The target was a BLUF domain-containing protein from Sphingomonadaceae, a member of a family known for sensing blue light through a flavin. The site spanned helices, a short strand and nearby loops, mixing charged, polar and hydrophobic side chains.

Target sequence: MSNEMISSISYISTARAGLTDADFQAILEEASKRNETLGLTGLLTFNGLNFMQTLEGSKKSVGECIRLIEADRRHDGLVFFDRREIKHREFPDWRMAGIMVGQDRQHGKAQLDEILSAAEIAPETRKHFESFQSFGTPAQ

The starting binder was a nanobody of 115 residues: QVQLQESGGGLVQPGGSLRLSCAASGSISSLDSMGWYRQPPGKQREWVATIRSNGRINYADSVKGRFAISRDNAKNTVYLQMNDLKPEDTAVYYCNARRQVKQSWGQGTQVTVSS

Backbone model:
């Protein structure tokens, strides 16, 4: 059994103006492929204005991914608000789970509830994403 | 892309039972998870239950102890056994399948719980 700790980081950012649901799907596919290669798991959410992501893995892989996230022009205004070292992954089955949430994305709440129901999810992590989904886009 | 077909819905009295089935067009053993959602009249779709490829099962609080999800890999079918049904369980029930970031949905089956 490995005694190495897993690095877990969480951030919120502002999506580029005009970023579409199709653009979000493309981001998820890219992230899933990268995470498979780097041994990362996590959850990425998008509410029409902001991204919120939790990302977990080795310290080295998380650090490399942070540099890529900071350079990504599809968002700006990053705020890293949580950083922990954890013993077991919170998203072990998800190279990148991806959920669109908010007022006009009625299925996103149900999907997020499903993902957050897992026993592996820490209360802090659950709270972050639950707060994010209530922080939605104005009605269109 | 996996095609999903729900069946087993119907009209039942409070306290009754129904078993829903979701047949998949291909092998379900390669999927990350399958599950059930429901949409009550005039309300948003809500999550009900999930079974993962590793056998782990999770339920929404509102159905714990009354509903049971299971799967049969040989038949490529997932089931939802619904016991002690209540009027608030009235909804269209949808089957969902996930593989990585991709999802498939069935067309839904109506469950009505009425005295």
């Amino acid at each position: 059994m490995s005694n190495e700790m897993i690095s877990s980081i969480s951030y919120i950012s502002t999506a580029r103006a005009g970023l579409t649901d199709a653009d979000f799907q493309a981001i998820l596919e890219e992230a899933s492929k990268r995470n498979e290669t780097l041994g990362l798991t996590g959850l990425l959410t998008f509410n029409g204005l902001n991204f919120m992501q939790t990302l977990e893995g080795s310290k080295k892989s998380v650090g490399e991914c942070i540099r890529l996230i900071e350079a990504d022009r599809r968002h700006d205004g990053l705020v890293f608000f949580d950083r922990r070292e954890i013993k077991h992954r919170e998203f072990p089955d998800w190279r990148m789970a991806g959920i669109m949430v908010g007022q006009d994305r009625q299925h996103g709440k149900a999907q997020l509830d499903e993902i957050l129901s897992a026993a592996e999810i820490a209360p802090e992590t659950r709270k972050h994403f639950e707060s994010f989904q209530s922080f939605g886009t104005p009605a269109q | 892309q996996v095609q999903l077909q729900e069946s087993g819905g119907g009209l039942v009295q409070p306290g009754g039972s129904l078993r829903l089935s979701c047949a998949a067009s291909g092998s379900i053993s390669s999927l990350d998870s399958m599950g059930w959602y429901r949409q009550p009249p005039g309300k948003q779709r809500e999550w009900v239950a999930t079974i993962r490829s590793n056998g782990r099962i999770n339920y929404a609080d509102s159905v714990k102890g009354r509903f049971a999800i299971s799967r049969d890999n040989a038949k490529n079918t997932v089931y939802l056994q619904m016991n002690d049904l209540k009027p608030e369980d009235t909804a269209v029930y949808y089957c969902n399948a996930r593989r990585q970031v991709k999802q498939s949905w069935g067309q839904g089956t109506q469950v009505t719980v009425s005295s």

All structures and binding outcomes here were computed predictions, with no experiment behind them.

At the start, the binder's framework residues Tyr37 and Trp47 lay against the target helix carrying Gln111 and Glu114. In CDR2, Arg52 and Arg56 formed salt bridges with target Asp93 and Glu120, respectively, while CDR3 reached target Trp94, Arg95 and Gln111. Each new design was made from the best so far, called the working design.

## Design 1: R98F/Q100D/Q103N

When the binder carried R98F/Q100D/Q103N, its predicted affinity fell sharply. Binder Arg98 had rested on target Trp94 and paired with Glu114, while binder Gln100 and Gln103 had hydrogen-bonded to target Arg95 and Gln111. The mutant could not be placed reliably. Losing the arginine's charge was one possible cause, but the three mutations could not be separated.

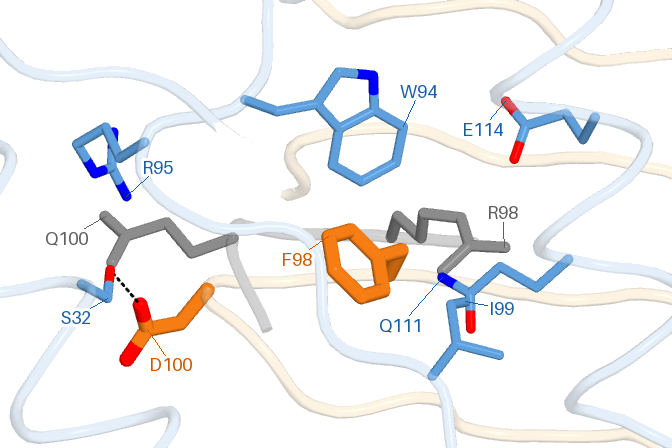
R98F and Q100D near target Trp94, Arg95 and Glu114, with old side chains gray, new ones orange and target residues blue. Here and below, any dashes link polar atoms that lie close in one sampled model; the discussion ignores those that don't recur across predictions.

## Design 2: V101K

Versus the working design, V101K was predicted to bind far worse. Binder Val101 had only brushed target Leu28, Glu29 and Met96, yet with lysine no convincing complex emerged. A long, charged side chain probably suited this partly hydrophobic patch poorly, despite the nearby glutamate.

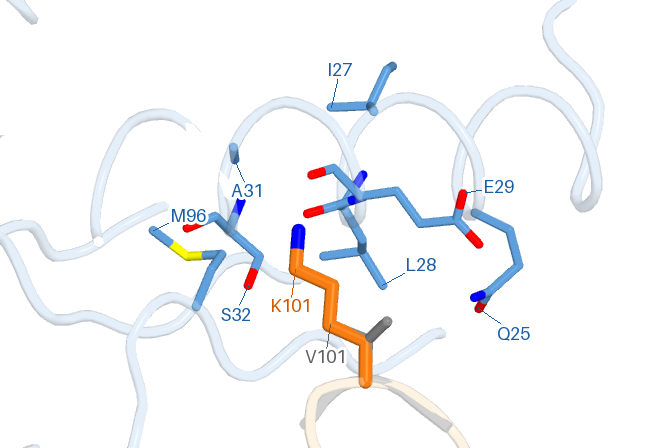
V101K laid onto the earlier design's pose, beside target Leu28, Glu29 and Met96.

## Design 3: S33L/N54D/R98Y

The S33L/N54D/R98Y change seemed to hurt modelled binding badly. Binder Ser33 and Asn54 had grazed target Glu114 and Asp93, respectively, and the mutant's position was uncertain. Tyrosine could not reproduce the salt bridge of binder Arg98, although either accompanying mutation might also have been responsible.

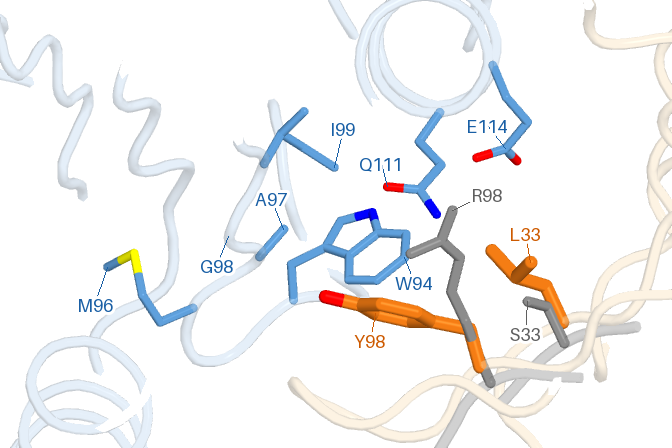
R98Y and S33L with target Trp94, Gln111 and Glu114.

## Design 4: T50P

Under T50P, predicted affinity hardly moved, and the mutation was not kept. Proline gave up the hydrogen bond from binder Thr50 to target Glu114 but still lay against that residue. Binder Arg52 gained a salt bridge to the same glutamate, which may have compensated.

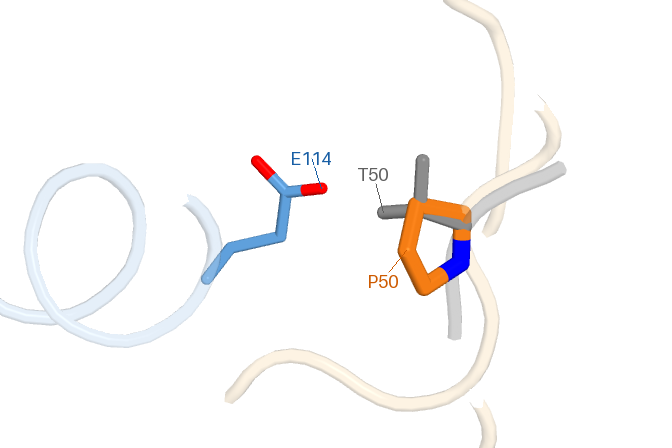
T50P beside target Glu114.

## Design 5: T50K

The prediction for T50K was roughly affinity-neutral, so threonine stayed. Lysine remained against target Glu114, hydrogen-bonding to its backbone and adding a salt bridge. An extra ion pair need not pay, since both charges must shed water and a flexible side chain loses freedom.

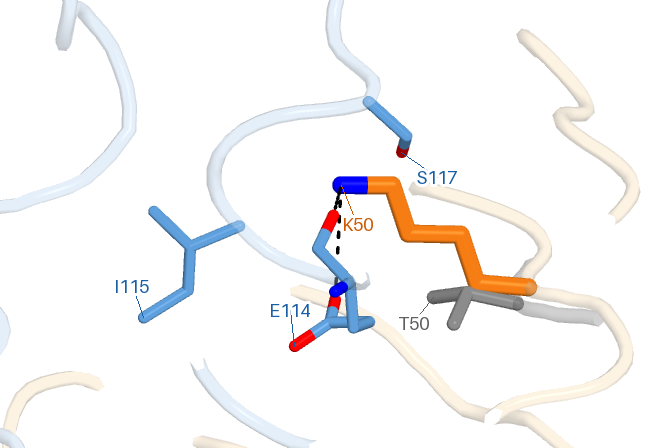
T50K with target Glu114, Ile115 and Ser117.

## Design 6: N54D

The computed verdict on N54D was that it seemed to hurt binding severely. Binder Asn54 had made only glancing contact with target Asp93, and aspartate left no dependable binding mode. Because the two side chains are similar in size, repulsion from the target's carboxylate was the likely reason. This mutation alone could have accounted for design 3.

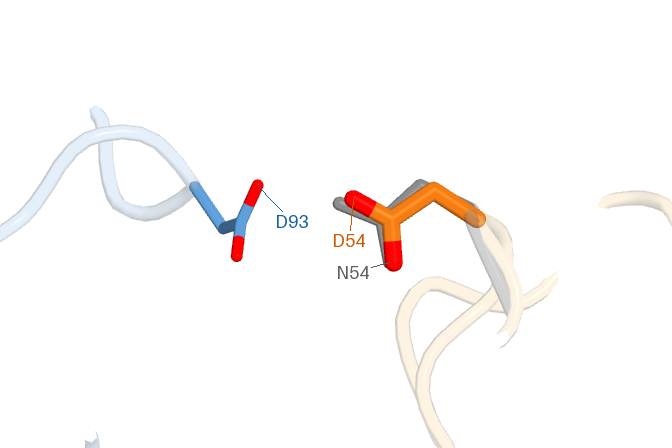
N54D beside target Asp93.

## Design 7: S33K/R52Y/R56M

With S33K/R52Y/R56M in the binder, expected affinity dropped steeply. The mutations put a lysine near target Glu114 and removed the arginines that had paired with target Asp93 and Glu120. No trustworthy arrangement was found, so blaming the lost salt bridges remained an inference. The starting nanobody was still the working design.

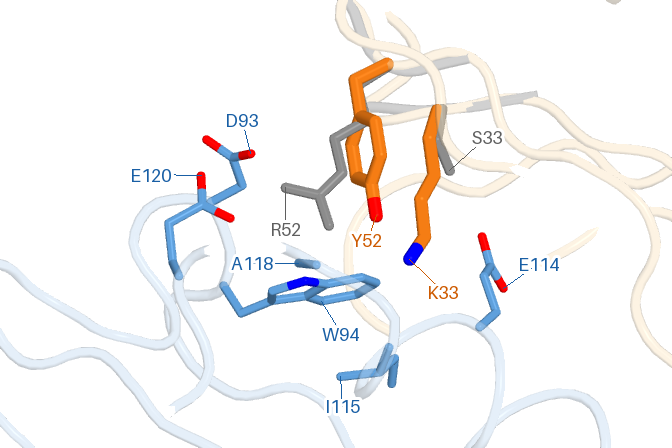
R52Y and S33K laid onto the earlier design's pose, near target Asp93, Trp94, Glu114 and Glu120.

## Design 8: D32N

Compared with the working design, D32N was predicted to bind better, and it was carried forward. Asp32 in CDR1 had made no lasting target contact, whereas asparagine hydrogen-bonded to the backbone of target Asp93 and settled against Trp94. Binder Tyr37 and Arg98 also gained packing with target Glu114. The amide probably helped by supplying a hydrogen-bond donor while removing negative charge beside an acidic loop.

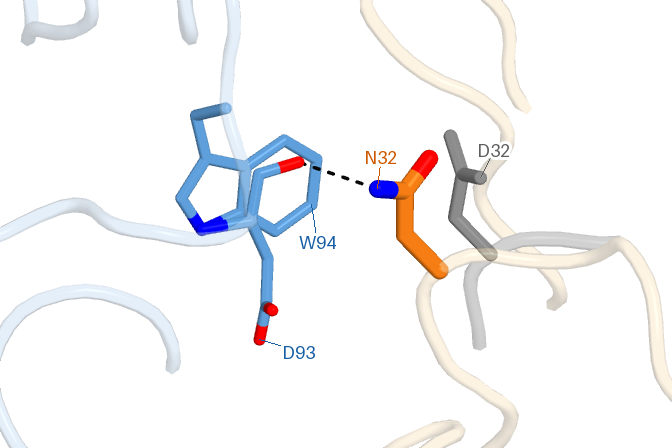
D32N with target Asp93 and Trp94.

## Design 9: R98N

The R98N change seemed to hurt predicted binding and was dropped. In the working design, binder Arg98 had touched target Trp94 and Ile115, hydrogen-bonded to Gln111 and formed a salt bridge with Glu114. Asparagine retained only the tryptophan contact, and binder Tyr37 lost its hydrogen bond to target Glu114. Gains elsewhere apparently could not replace arginine's reach and charge.

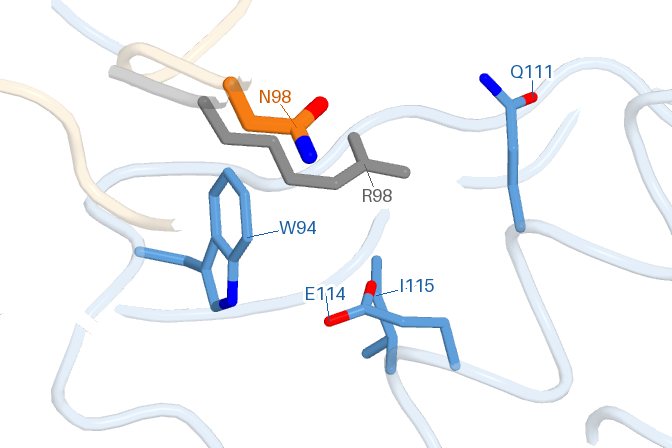
R98N among target Trp94, Gln111, Glu114 and Ile115.

## Design 10: R99S

Under R99S, computed affinity moved upward, and the mutation joined the working design. Binder Arg99 had no stable target partner, and serine only skimmed target Trp94, so local contacts did not explain the gain. Elsewhere, binder Asn54 gained a hydrogen bond and Arg56 a salt bridge to target Asp93, while some other contacts disappeared. The smaller residue may have let the loops settle differently.

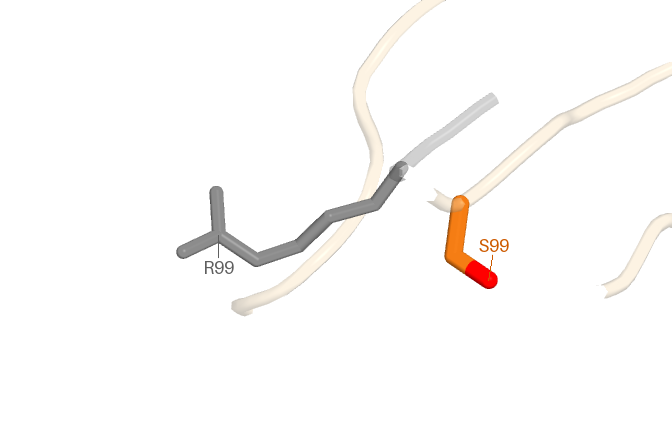
R99S, with no target residue close enough to be drawn.

## Design 11: Q103N

Q103N came out about affinity-neutral in the prediction and was not adopted. The shorter amide preserved the hydrogen bond to target Gln111, suggesting that either length served. Contacts gained and lost around it appeared to balance.

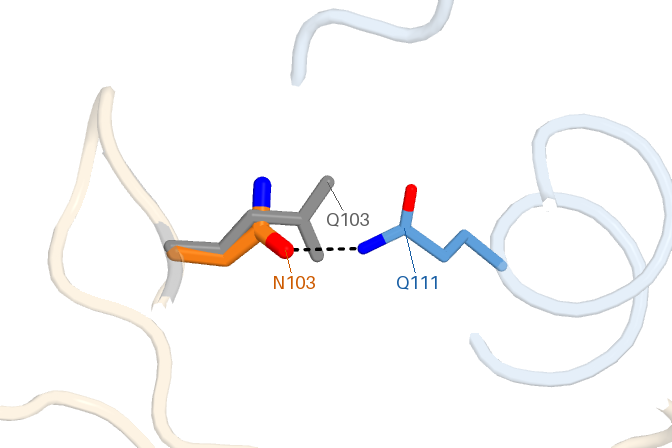
Q103N beside target Gln111.

## Design 12: T50D/N58R/V101Y

The reading for T50D/N58R/V101Y was a large loss of predicted binding, with no credible complex to inspect. Aspartate replaced a hydrogen-bond partner of target Glu114, inviting repulsion. Arginine added bulk near target Ser117 and Ala118, and tyrosine did so where binder Val101 had fitted against target Leu28 and Glu29. Any of these could have mattered, and none was kept.

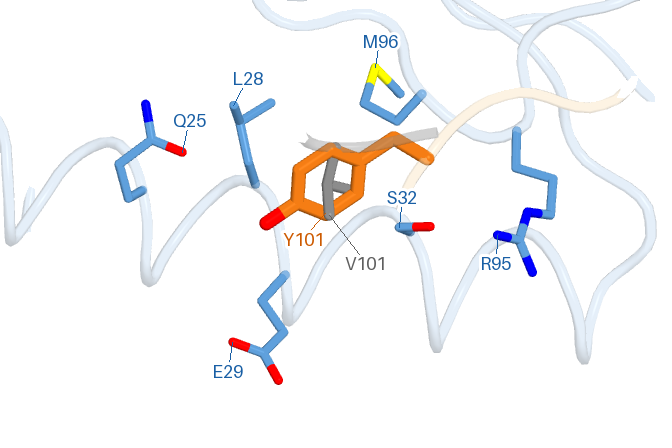
V101Y near target Gln25, Leu28, Glu29 and Met96.

## Design 13: N58I/Q100D/Q103N

When the binder carried N58I/Q100D/Q103N, its predicted affinity rose, and all three mutations entered the working design. Binder Ile58 packed against target Ser117 and Ala118, which asparagine had scarcely reached. Binder Gln100 had hydrogen-bonded to the target backbone at Asp93 and Arg95; aspartate did so at Arg95 and Met96 and also bonded to target Ser32. Binder Asn103 kept the bond to target Gln111.

A carboxylate readily accepts hydrogen bonds from backbone amides and hydroxyls, and isoleucine offers nonpolar surface. Since Q103N alone had been neutral, the other two mutations were likelier contributors, though neither was isolated. Q100D/Q103N had also appeared in design 1, which now cast suspicion on R98F.

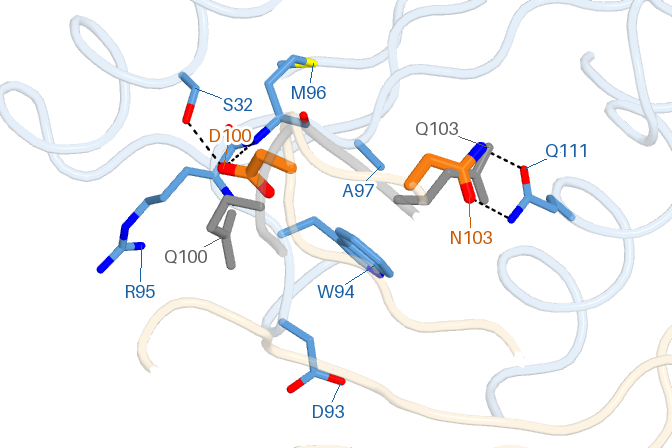
Q100D and Q103N with target Ser32, Arg95, Met96 and Gln111.

## Design 14: S33T/R52N/S99T

Versus the working design, S33T/R52N/S99T was expected to bind worse, and it was set aside. Binder Arg52 had formed salt bridges with target Asp93 and Glu114 and leaned on Trp94, whereas asparagine offered only a hydrogen bond to Asp93. Binder Thr33 gained packing on target Trp94, binder Thr99 stayed peripheral, and binder Ile58 lost its packing. Removing the arginine was a plausible but unproven cause.

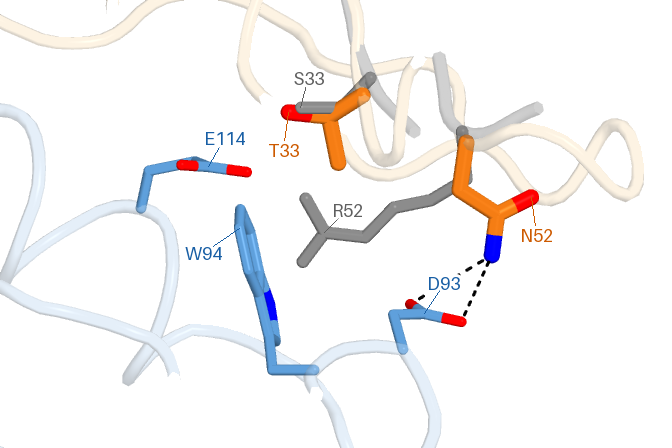
R52N and S33T near target Asp93, Trp94 and Glu114.

## Design 15: N54S

The N54S change seemed to do almost nothing to modelled binding, so asparagine stayed. Serine lost the hydrogen bond to target Asp93 and kept only faint contact. Together with design 6, this suggested that avoiding negative charge here mattered more than making the bond.

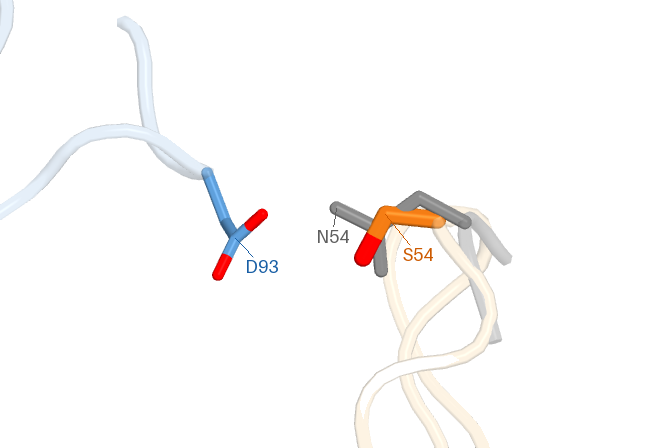
N54S beside target Asp93.

## Design 16: N96D/D100E/V101I

Under N96D/D100E/V101I, predicted affinity moved downward, and the mutations were discarded. Binder Asn96 had hydrogen-bonded to target Gln111, but aspartate found no consistent partner. Binder Glu100 kept the bonds to the backbone of target Arg95 and Met96 while losing target Ser32. Binder Ile101 still met target Leu28 and Glu29, but its backbone no longer bonded to target Gln25. Each position lost something, so none could be singled out.

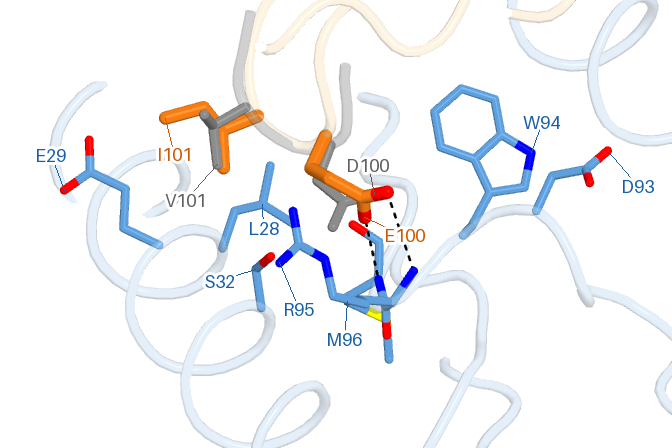
D100E and V101I with target Leu28, Glu29, Ser32, Arg95 and Met96.

## The final design and its interface

The best overall was design 13, carrying D32N/N58I/R99S/Q100D/Q103N. It had a confidently modelled interface and was predicted to bind far better than the starting nanobody.

Final sequence: QVQLQESGGGLVQPGGSLRLSCAASGSISSLNSMGWYRQPPGKQREWVATIRSNGRIIYADSVKGRFAISRDNAKNTVYLQMNDLKPEDTAVYYCNARSDVKNSWGQGTQVTVSS

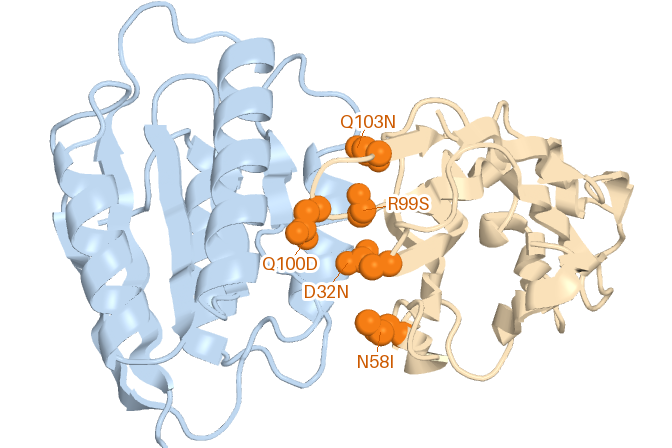
The whole final complex, with the target pale blue, the binder pale orange and side chains that differ from the start as orange spheres.

The predictions favored positive charges and hydrogen-bond donors facing the target's acidic residues. Binder Arg52 and Arg56 together engaged target Asp93, Glu114 and Glu120, while a neutral amide at binder position 32 met target Asp93 and Trp94. Arginine was preferred at binder position 98, against that tryptophan, but a small serine did better than arginine at 99.

Around this core, the favored binder had isoleucine at 58 for packing, a short aspartate at 100 for target Ser32 and the nearby backbone, and a compact valine at 101. Its amides at 96 and 103 bonded to target Gln111, and its framework aromatics Tyr37, Trp47 and Trp105 lay along the same helix. Binder position 50 tolerated threonine, proline or lysine.

The predictions argued most clearly against aspartate at binder positions 32 and 54, lysine at 101, and shortening Arg98 to asparagine. Aspartate at binder positions 50 or 96, aromatics at 98 or 101, and replacement of the CDR2 arginines also looked unfavorable, though only in combination with other mutations.